Scientist: The target is 6-carboxy-5,6,7,8-tetrahydropterin synthase, with this sequence: MLTITRKLEFDAGHRIPDHHSQCRNLHGHRYVLHITLEGDPHKKDGDSSNGMILDFSEVKRLAETHLVSHWDHAFLVYENDMPVRQFLDSLPNHKTVVLDRVPTAENLAQIAFDTLKDVYEGFYGNKLVLKSIRIYETPNCWAEVTADSVDVR

The starting design is a 74-residue minibinder: GLSDEELEARAAVLAWTAMMALEAGEPEEDFGVANLSDEEFEKILKLIAKNFFEDDPDDPEFKEMKQMFEEQRQ

This is the structural model for those sequences.
């Protein structure tokens, strides 16, 4: 079995009500996303031309299309954070993503995992399976969701 | 006046919108700061410095951001 990790970056604004973390980057806005998939690098559908290993760009493109493009250059806001939502609504031409939970690194990693798991299952079936998502708020501070940790209770 | 929660919300949004405007080279974007009282404005600037610039008011990006806001309040 082989693991494949792809790095993506995006800029997003956020507010975490009641608390702030020293793990924020100095400007509060740059995130790094690592996507790790596991699979058999050998051909599927019986041919070397299927491009499974040569499609590292497709792993990235799917993540961009289904997740990162929606978050990039957006303010990520918890649906009940009305002071932020009301102020953003008063300003012209901004991109906002409303989330059903506070936009902590942990929650963003879980949303990314759940979203991309379904995307990669739809595209690859069981040939290439999402193993983990890691989201960095700063180079030294990240949250990680793994397929195994989802079952930890 | 604005509550502490509203001041925090505005600080977070202003830090983000100002950074986006600087990256785009559009310092004239309307940030919604013209109608703030002097007291509200100073509180918001302190929150931005504290929460996004490690409470360093001499940070060059913070100072550029502050100048952009001040020009819209004249």
């Amino acid at each position: 079995m082989l693991t494949i990790t792809r790095k993506l970056e995006f800029d997003a604004g956020h507010r975490i009500p009641d608390h702030h973390s020293q793990c924020r980057n100095l400007h509060g806005h740059r995130y790094v996303l690592h996507i790790t998939l596991e699979g058999d690098p050998h051909k599927k559908d019986g041919d070397s031309s299927n491009g499974m290993i040569l499609d590292f760009s497709e792993v990235k493109r799917l993540a961009e299309t289904h997740l990162v493009s929606h978050w990039d250059h957006a303010f990520l806001v918890y649906e009940n954070d009305m002071p932020v939502r009301q102020f953003l609504d008063s300003l012209p031409n901004h991109k906002t993503v409303v989330l059903d939970r506070v936009p902590t690194a942990e929650n963003l990693a879980q949303i990314a995992f759940d979203t991309l798991k379904d995307v990669y299952e739809g595209f690859y079936g069981n040939k290439l399976v999402l193993k983990s998502i890691r989201i960095y708020e700063t180079p030294n501070c990240w949250a990680e969701v793994t397929a195994d940790s989802v079952d930890v209770r | 006046g604005l509550s502490d929660e509203e001041l925090e919300a505005r600080a977070a949004v202003l830090a983000w919108t100002a950074m986006m405007a600087l990256e785009a080279g559009e310092p004239e974007e309307d940030f919604g700061v013209a109608n703030l009282s002097d007291e509200e404005f100073e509180k918001i600037l302190k929150l931005i410095a504290k929460n996004f610039f490690e409470d360093d008011p001499d940070d060059p990006e913070f100072k550029e951001m502050k100048q952009m806001f001040e020009e819209q309040r004249q």

Where does it sit?

Colleague: Its first helix lies across a hydrophobic patch formed by the target's helical P83, V84, F87 and L88 and strand residue F75. It continues over the target's A12 and G13, among polar neighbours such as D11, R15, H29 and H73. Every structure and outcome here is computed, with no binding measured.

Scientist: What do the binder mutations V13→A and L14→R do?

Colleague: The variant scores far below the start. V13 rests against the target's F75, F87 and L88, and L14 against F87. Shrinking one and charging the other probably spoils that hydrophobic fit, and no reliable binding mode emerges.

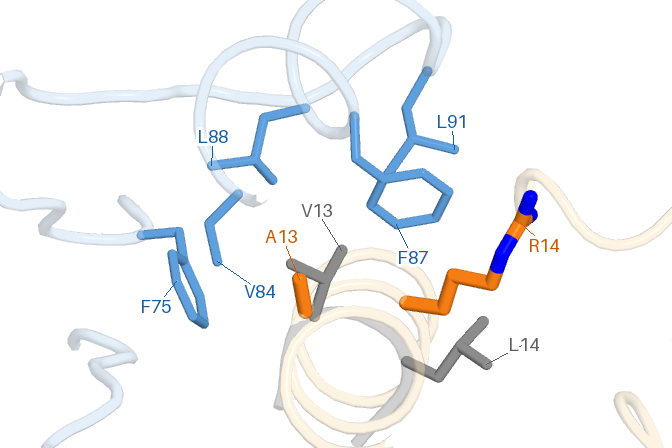
V13→A and L14→R near the target's F75, F87 and L88, with old side chains gray, new ones orange and target residues blue. Dashes in these pictures mark polar contacts in a single prediction; the text goes by what most predictions agree on, which may be fewer bonds.

Scientist: And V13→F with G32→D?

Colleague: Predicted affinity decreases sharply, and the binder's placement becomes uncertain. Phenylalanine may crowd the valine's space, while aspartate puts charge in a loop that skims the target's F87 and L91. Either could be responsible.

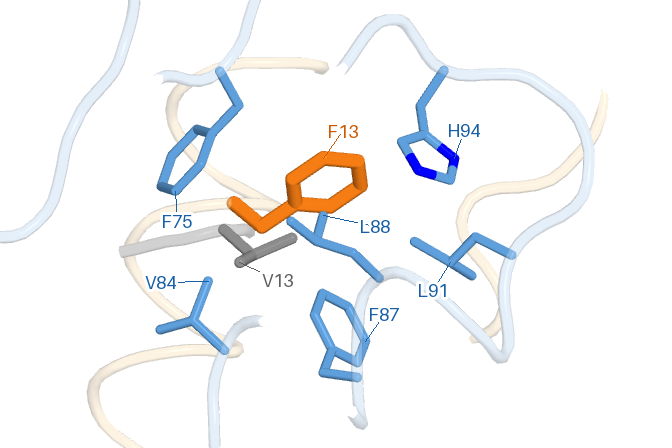
V13→F beside the target's F75, F87 and L88.

Scientist: What about E54→D?

Colleague: It scores level with the start. The shorter loop side chain no longer holds against the target's L26, so that contact seems dispensable.

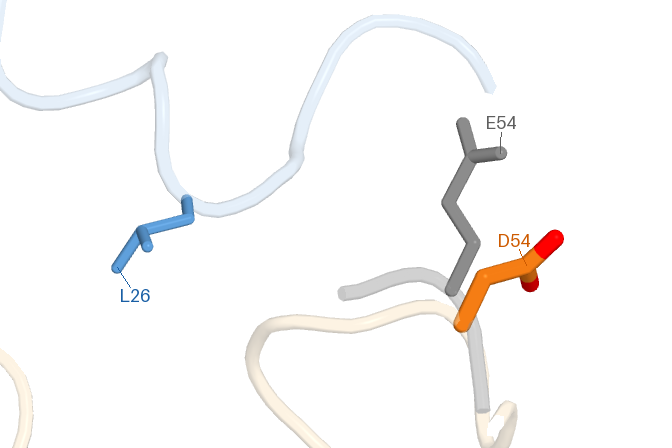
E54→D beside the target's L26.

Scientist: Next door, F53→Y?

Colleague: The prediction hardly moves. Phenylalanine leans on the target's H27, whereas tyrosine finds no lasting partner, suggesting this contact also contributes little.

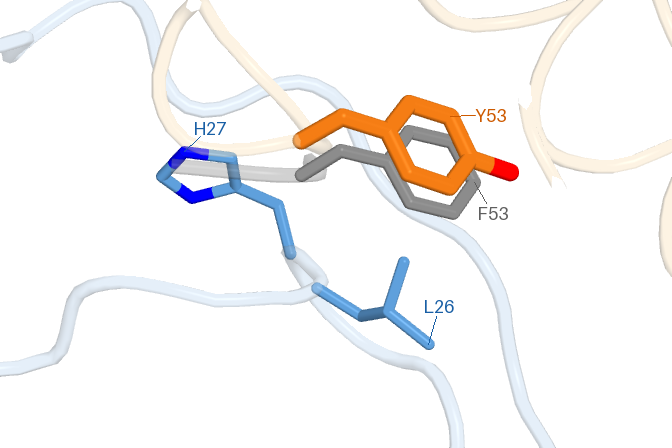
F53→Y near the target's L26 and H27.

Scientist: How do W16→F and A24→D fare?

Colleague: The modelled interface improves, making this variant the current lead. In the first helix, F16 keeps tryptophan's contacts with the target's A12, G13, H29, H73, A74 and F75, and adds D11. D24 hydrogen-bonds to the target's H73, where alanine had no stable contact. The binder's M20 also gains the target's D11, and its D30 gains P92. The smaller ring may seat better, or the hydrogen bond may help; the two aren't separated.

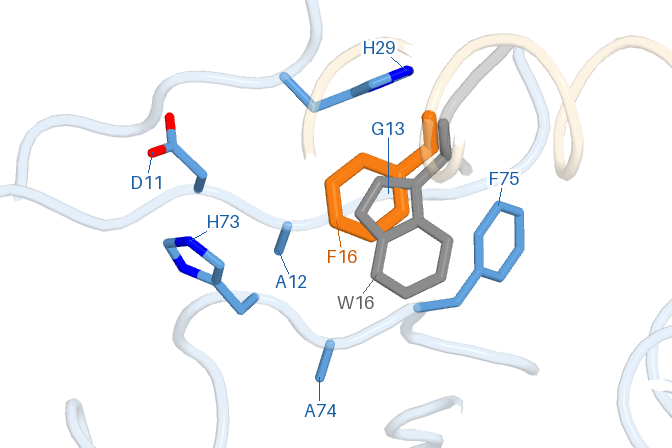
W16→F among the target's A12, G13, H29, H73 and F75.

Scientist: On that background, R10→K?

Colleague: It underperforms in silico. Both side chains lie against the target's F87, so the contacts don't explain the drop. Arginine's flat guanidinium group may suit an aromatic ring better.

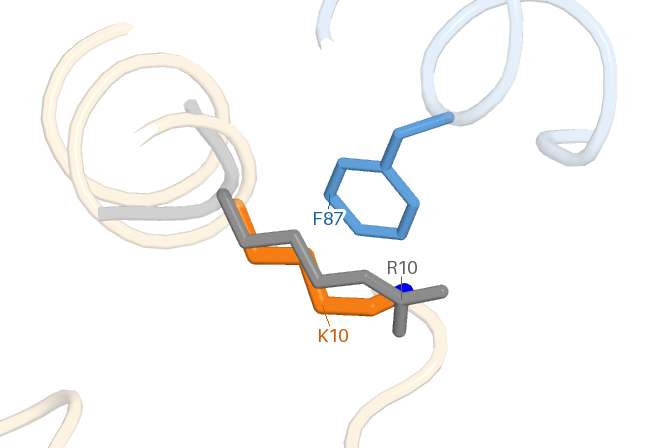
R10→K beside the target's F87.

Scientist: What happens with L14→A and E29→P?

Colleague: The pair is expected to hurt. Alanine gives up leucine's contact with the target's F87, and the loop proline loses a faint touch on N93. The binder's A12 gains the target's F75, but its D30 leaves P92. Less cover for F87 and a stiffer loop are both plausible causes.

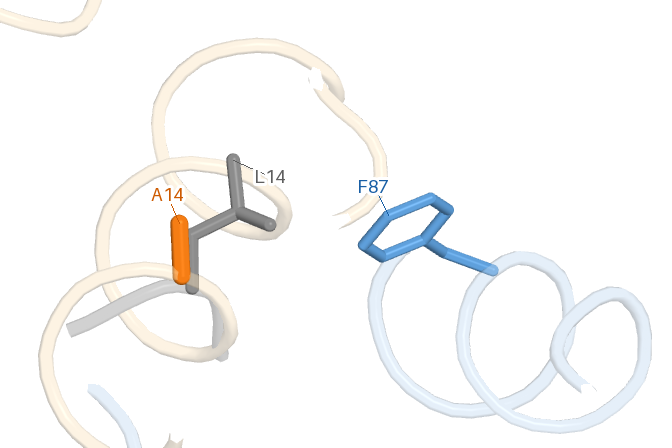
L14→A beside the target's F87.

Scientist: And M20→H with F52→Y?

Colleague: This scores below the current lead. Histidine keeps methionine's contacts with the target's D11 and H73, but the binder's F16 loses D11. Y52, in the second helix, only brushes the target's H14 and its loop around L26. Flexible methionine may fit better than a rigid polar ring, though the tyrosine could contribute too.

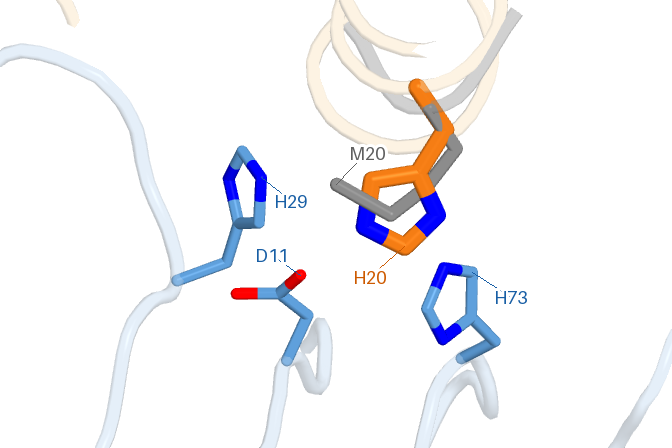
M20→H near the target's D11, H29 and H73.

Scientist: How about V13→W with F16→Y?

Colleague: The modelled interface deteriorates severely, leaving no dependable arrangement. Both positions normally meet the target's F75. Tryptophan is probably too bulky for the valine's spot, and tyrosine's hydroxyl may lack room or a partner.

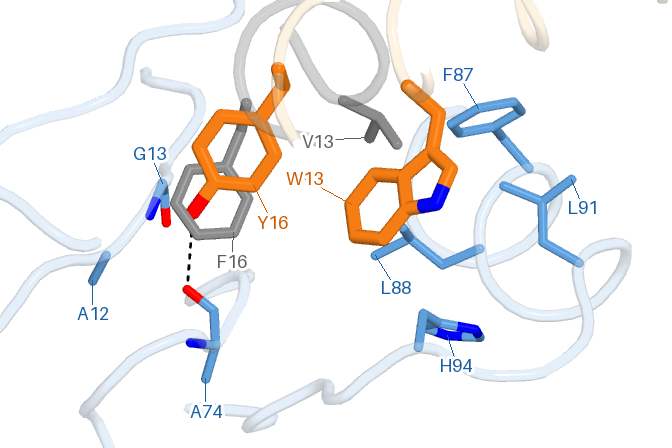
F16→Y and V13→W near the target's A12, G13, F87 and L88.

Scientist: What of E5→Q and V13→I?

Colleague: Predicted affinity decreases steeply. Isoleucine keeps valine's partners and adds the target's V84, but the binder's L14 comes off the target's F87, and its D30 off P92. Q5 merely grazes the target's R15 and P83, where glutamate sat against P83. One extra carbon may displace the helix, or losing the negative charge near R15 may matter.

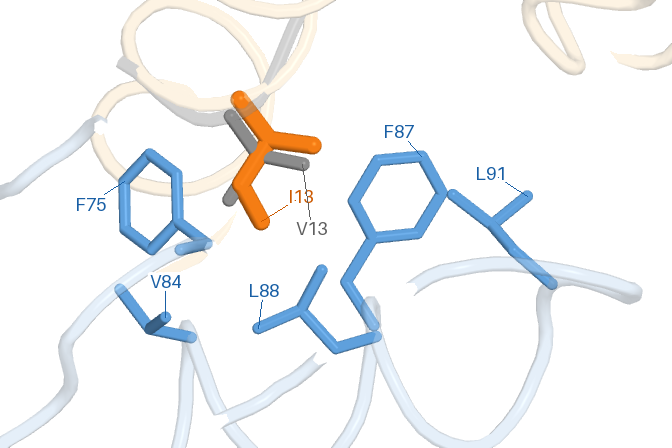
V13→I among the target's F75, V84, F87 and L88.

Scientist: And V13→M with G32→Y?

Colleague: It falls far below the current lead, with no trustworthy docking. Both mutations add bulk near the target's F87, so crowding is a reasonable guess.

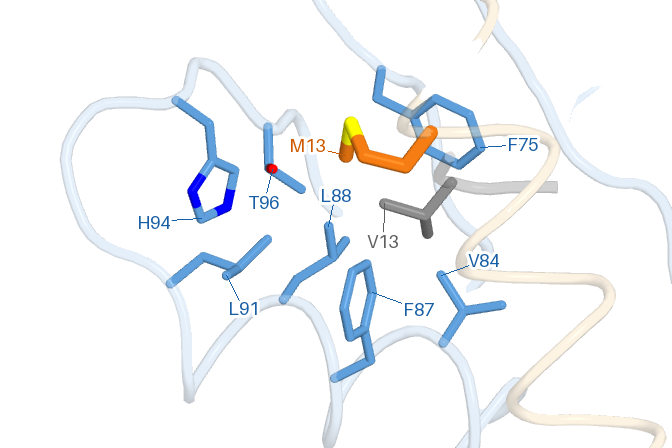
V13→M near the target's F75, F87 and L88.

Scientist: What does D30→N do?

Colleague: It outperforms in silico and becomes the current lead. This loop residue touches the target's P92 either way, and the binder's E54 even loses the target's L26, so contacts don't account for the gain. A neutral amide may be more comfortable than a carboxylate against proline's nonpolar ring.

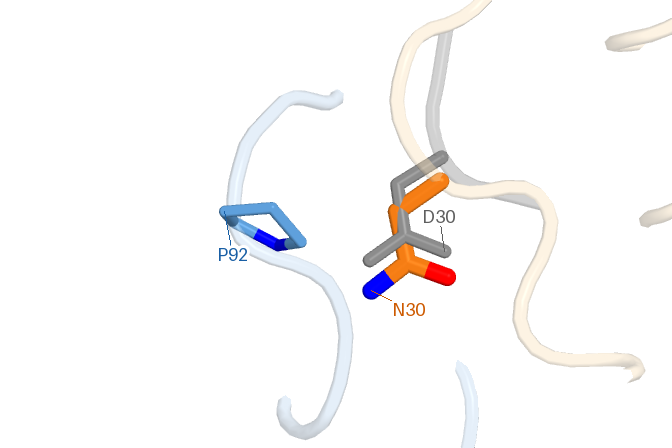
D30→N beside the target's P92.

Scientist: Then K50→R?

Colleague: Predicted affinity is essentially unchanged. Neither side chain reaches the target consistently from the second helix. The binder's F53 picks up the target's H27, without evident benefit.

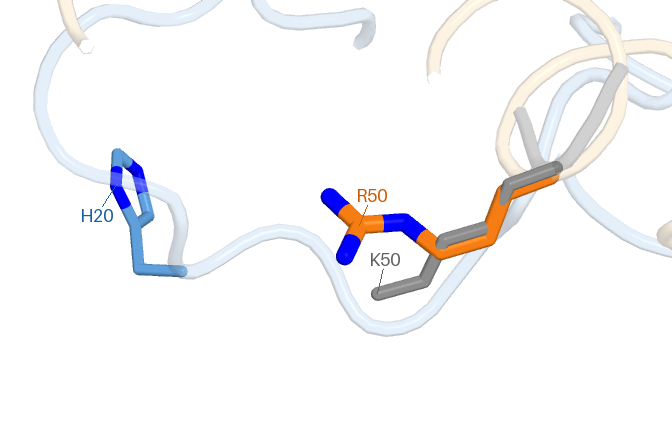
K50→R with the target's H20.

Scientist: What about E5→D with F52→Y?

Colleague: The variant scores above the current lead and replaces it. D5 keeps glutamate's salt bridge to the target's R15 and adds a hydrogen bond to it involving the backbone, while leaving P83. F52 had a backbone hydrogen bond with the target's L26 and lay against H29; Y52 only skims that loop and H14. The closer engagement of R15 looks the likelier cause, especially as Y52 also appeared in a poorer variant, but neither mutation is tested alone.

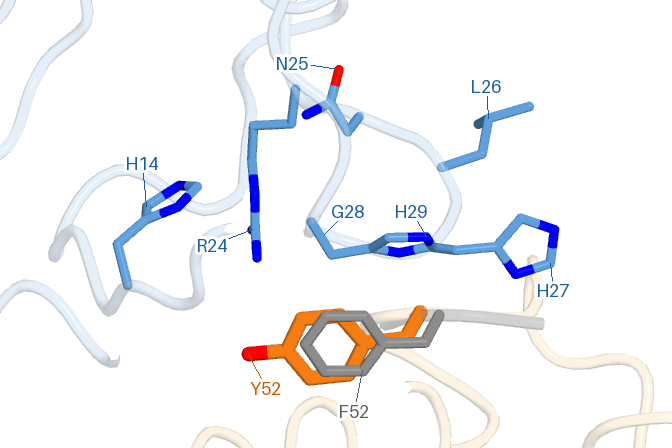
F52→Y along the target's H14 and R24 to H29.

Scientist: And E8→T with E61→D?

Colleague: The pair is expected to be neutral. Faint contacts disappear: E8's from the first helix to the target's R15 and H19, and E61's from the third to H27. The binder's Y52 gains the target's I16. Both glutamates seem peripheral in this design.

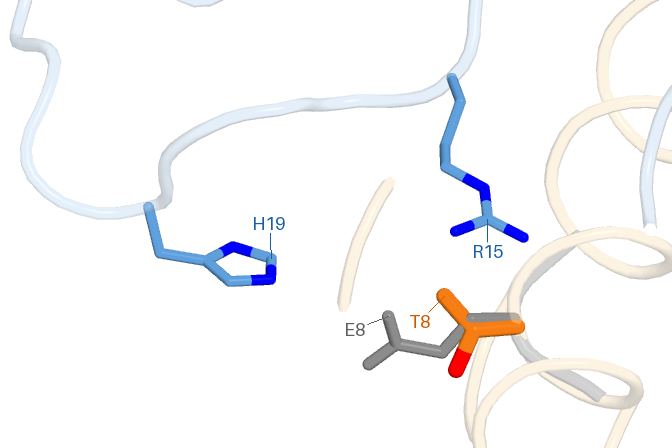
E8→T near the target's R15 and H19.

Scientist: How do F16→L and F31→Y fare?

Colleague: They underperform badly in silico. Leucine keeps the target's G13 and F75 and adds H14, but loses D11, A12, H29, H73 and A74. Loop residue 31 barely meets the target's F87 and L91 either way. Elsewhere the binder's E23 leaves the target's H29, while its M20 and E28 gain the target's A12 and N93, respectively. Losing the broad aromatic ring is the likelier explanation.

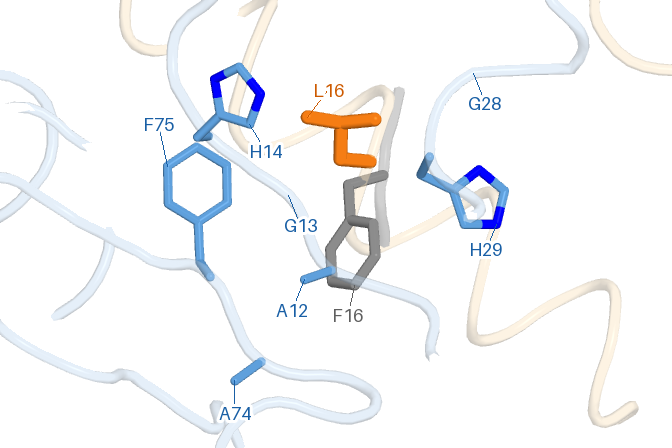
F16→L near the target's G13, H14, H29 and F75.

Scientist: What about G32→P with E54→K?

Colleague: The modelled interface deteriorates. Proline sits more firmly against the target's F87 and L91, while lysine drops L26. The binder's A12 and Y52 gain contacts, but its E23 loses a hydrogen bond to the target's H29, and its N30 leaves P92. Since losing L26 was tolerated earlier, I suspect a reshaped loop or the charge reversal.

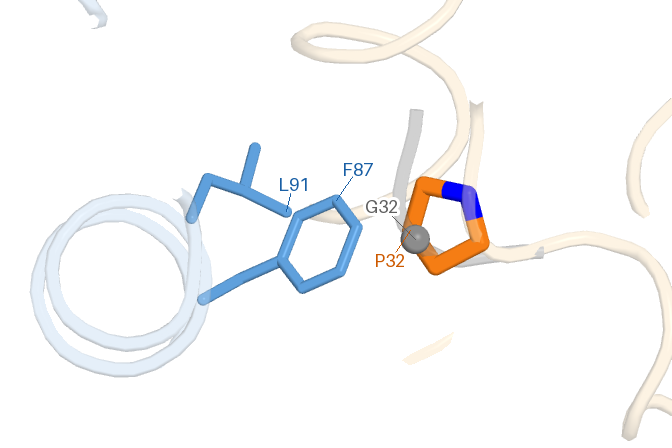
G32→P beside the target's F87 and L91.

Scientist: And V13→W with F16→E?

Colleague: Predicted affinity decreases drastically, and no convincing complex forms. Tryptophan probably overfills the space by the target's F87 and L88, while glutamate replaces a well-surrounded ring with a charge near the target's acidic D11.

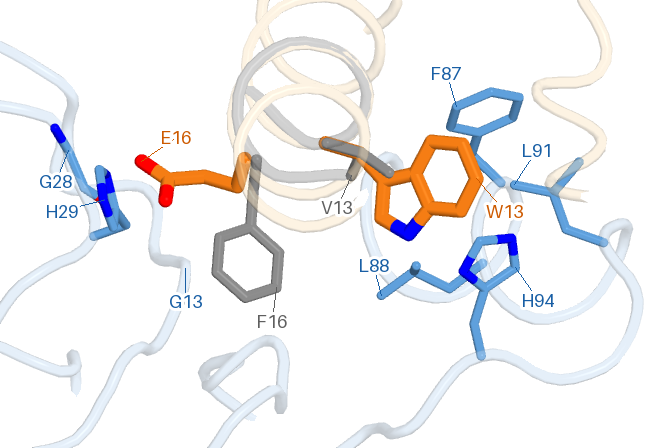
F16→E and V13→W, laid onto the earlier design's pose, near the target's G13, H29, F87 and L88.

Scientist: Which design comes out best?

Colleague: The one carrying E5→D, W16→F, A24→D, D30→N and F52→Y. It scores far above the start, with a confidently predicted interface: GLSDDELEARAAVLAFTAMMALEDGEPEENFGVANLSDEEFEKILKLIAKNYFEDDPDDPEFKEMKQMFEEQRQ

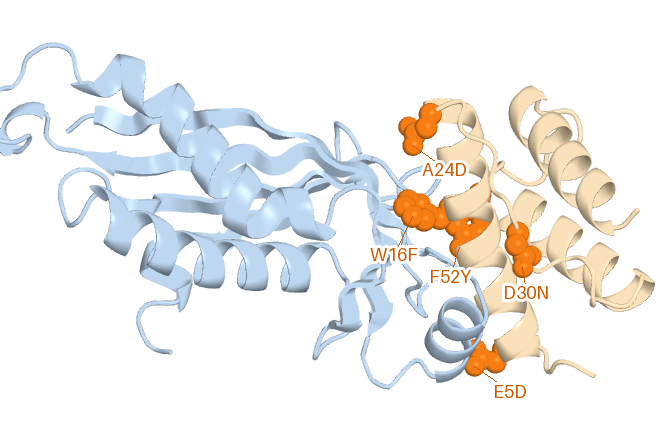
The final complex, with the target pale blue, the binder pale orange and side chains that differ from the start as orange spheres.

Scientist: So what does this target want from a binder?

Colleague: The predictions favor a helix with valine at 13 against the target's F75, F87 and L88, and phenylalanine at 16 over the target's A12 and G13. Every variant changing V13 or F16 scores far lower, although each carries two mutations. Around that core, they favor arginine at 10 and probably leucine at 14 on the target's F87, with methionine at 20 by its D11 and H73.

At the edges, they favor neutral asparagine at 30 beside the target's P92 and, less certainly, aspartates at 5 and 24 for its R15 and H73. Binder positions 8, 50, 53, 54 and 61 tolerate the modest substitutions tried. The changes to avoid appear to be resizing residue 13, putting a nonaromatic or more polar side chain in place of F16, and replacing the loop glycine at 32.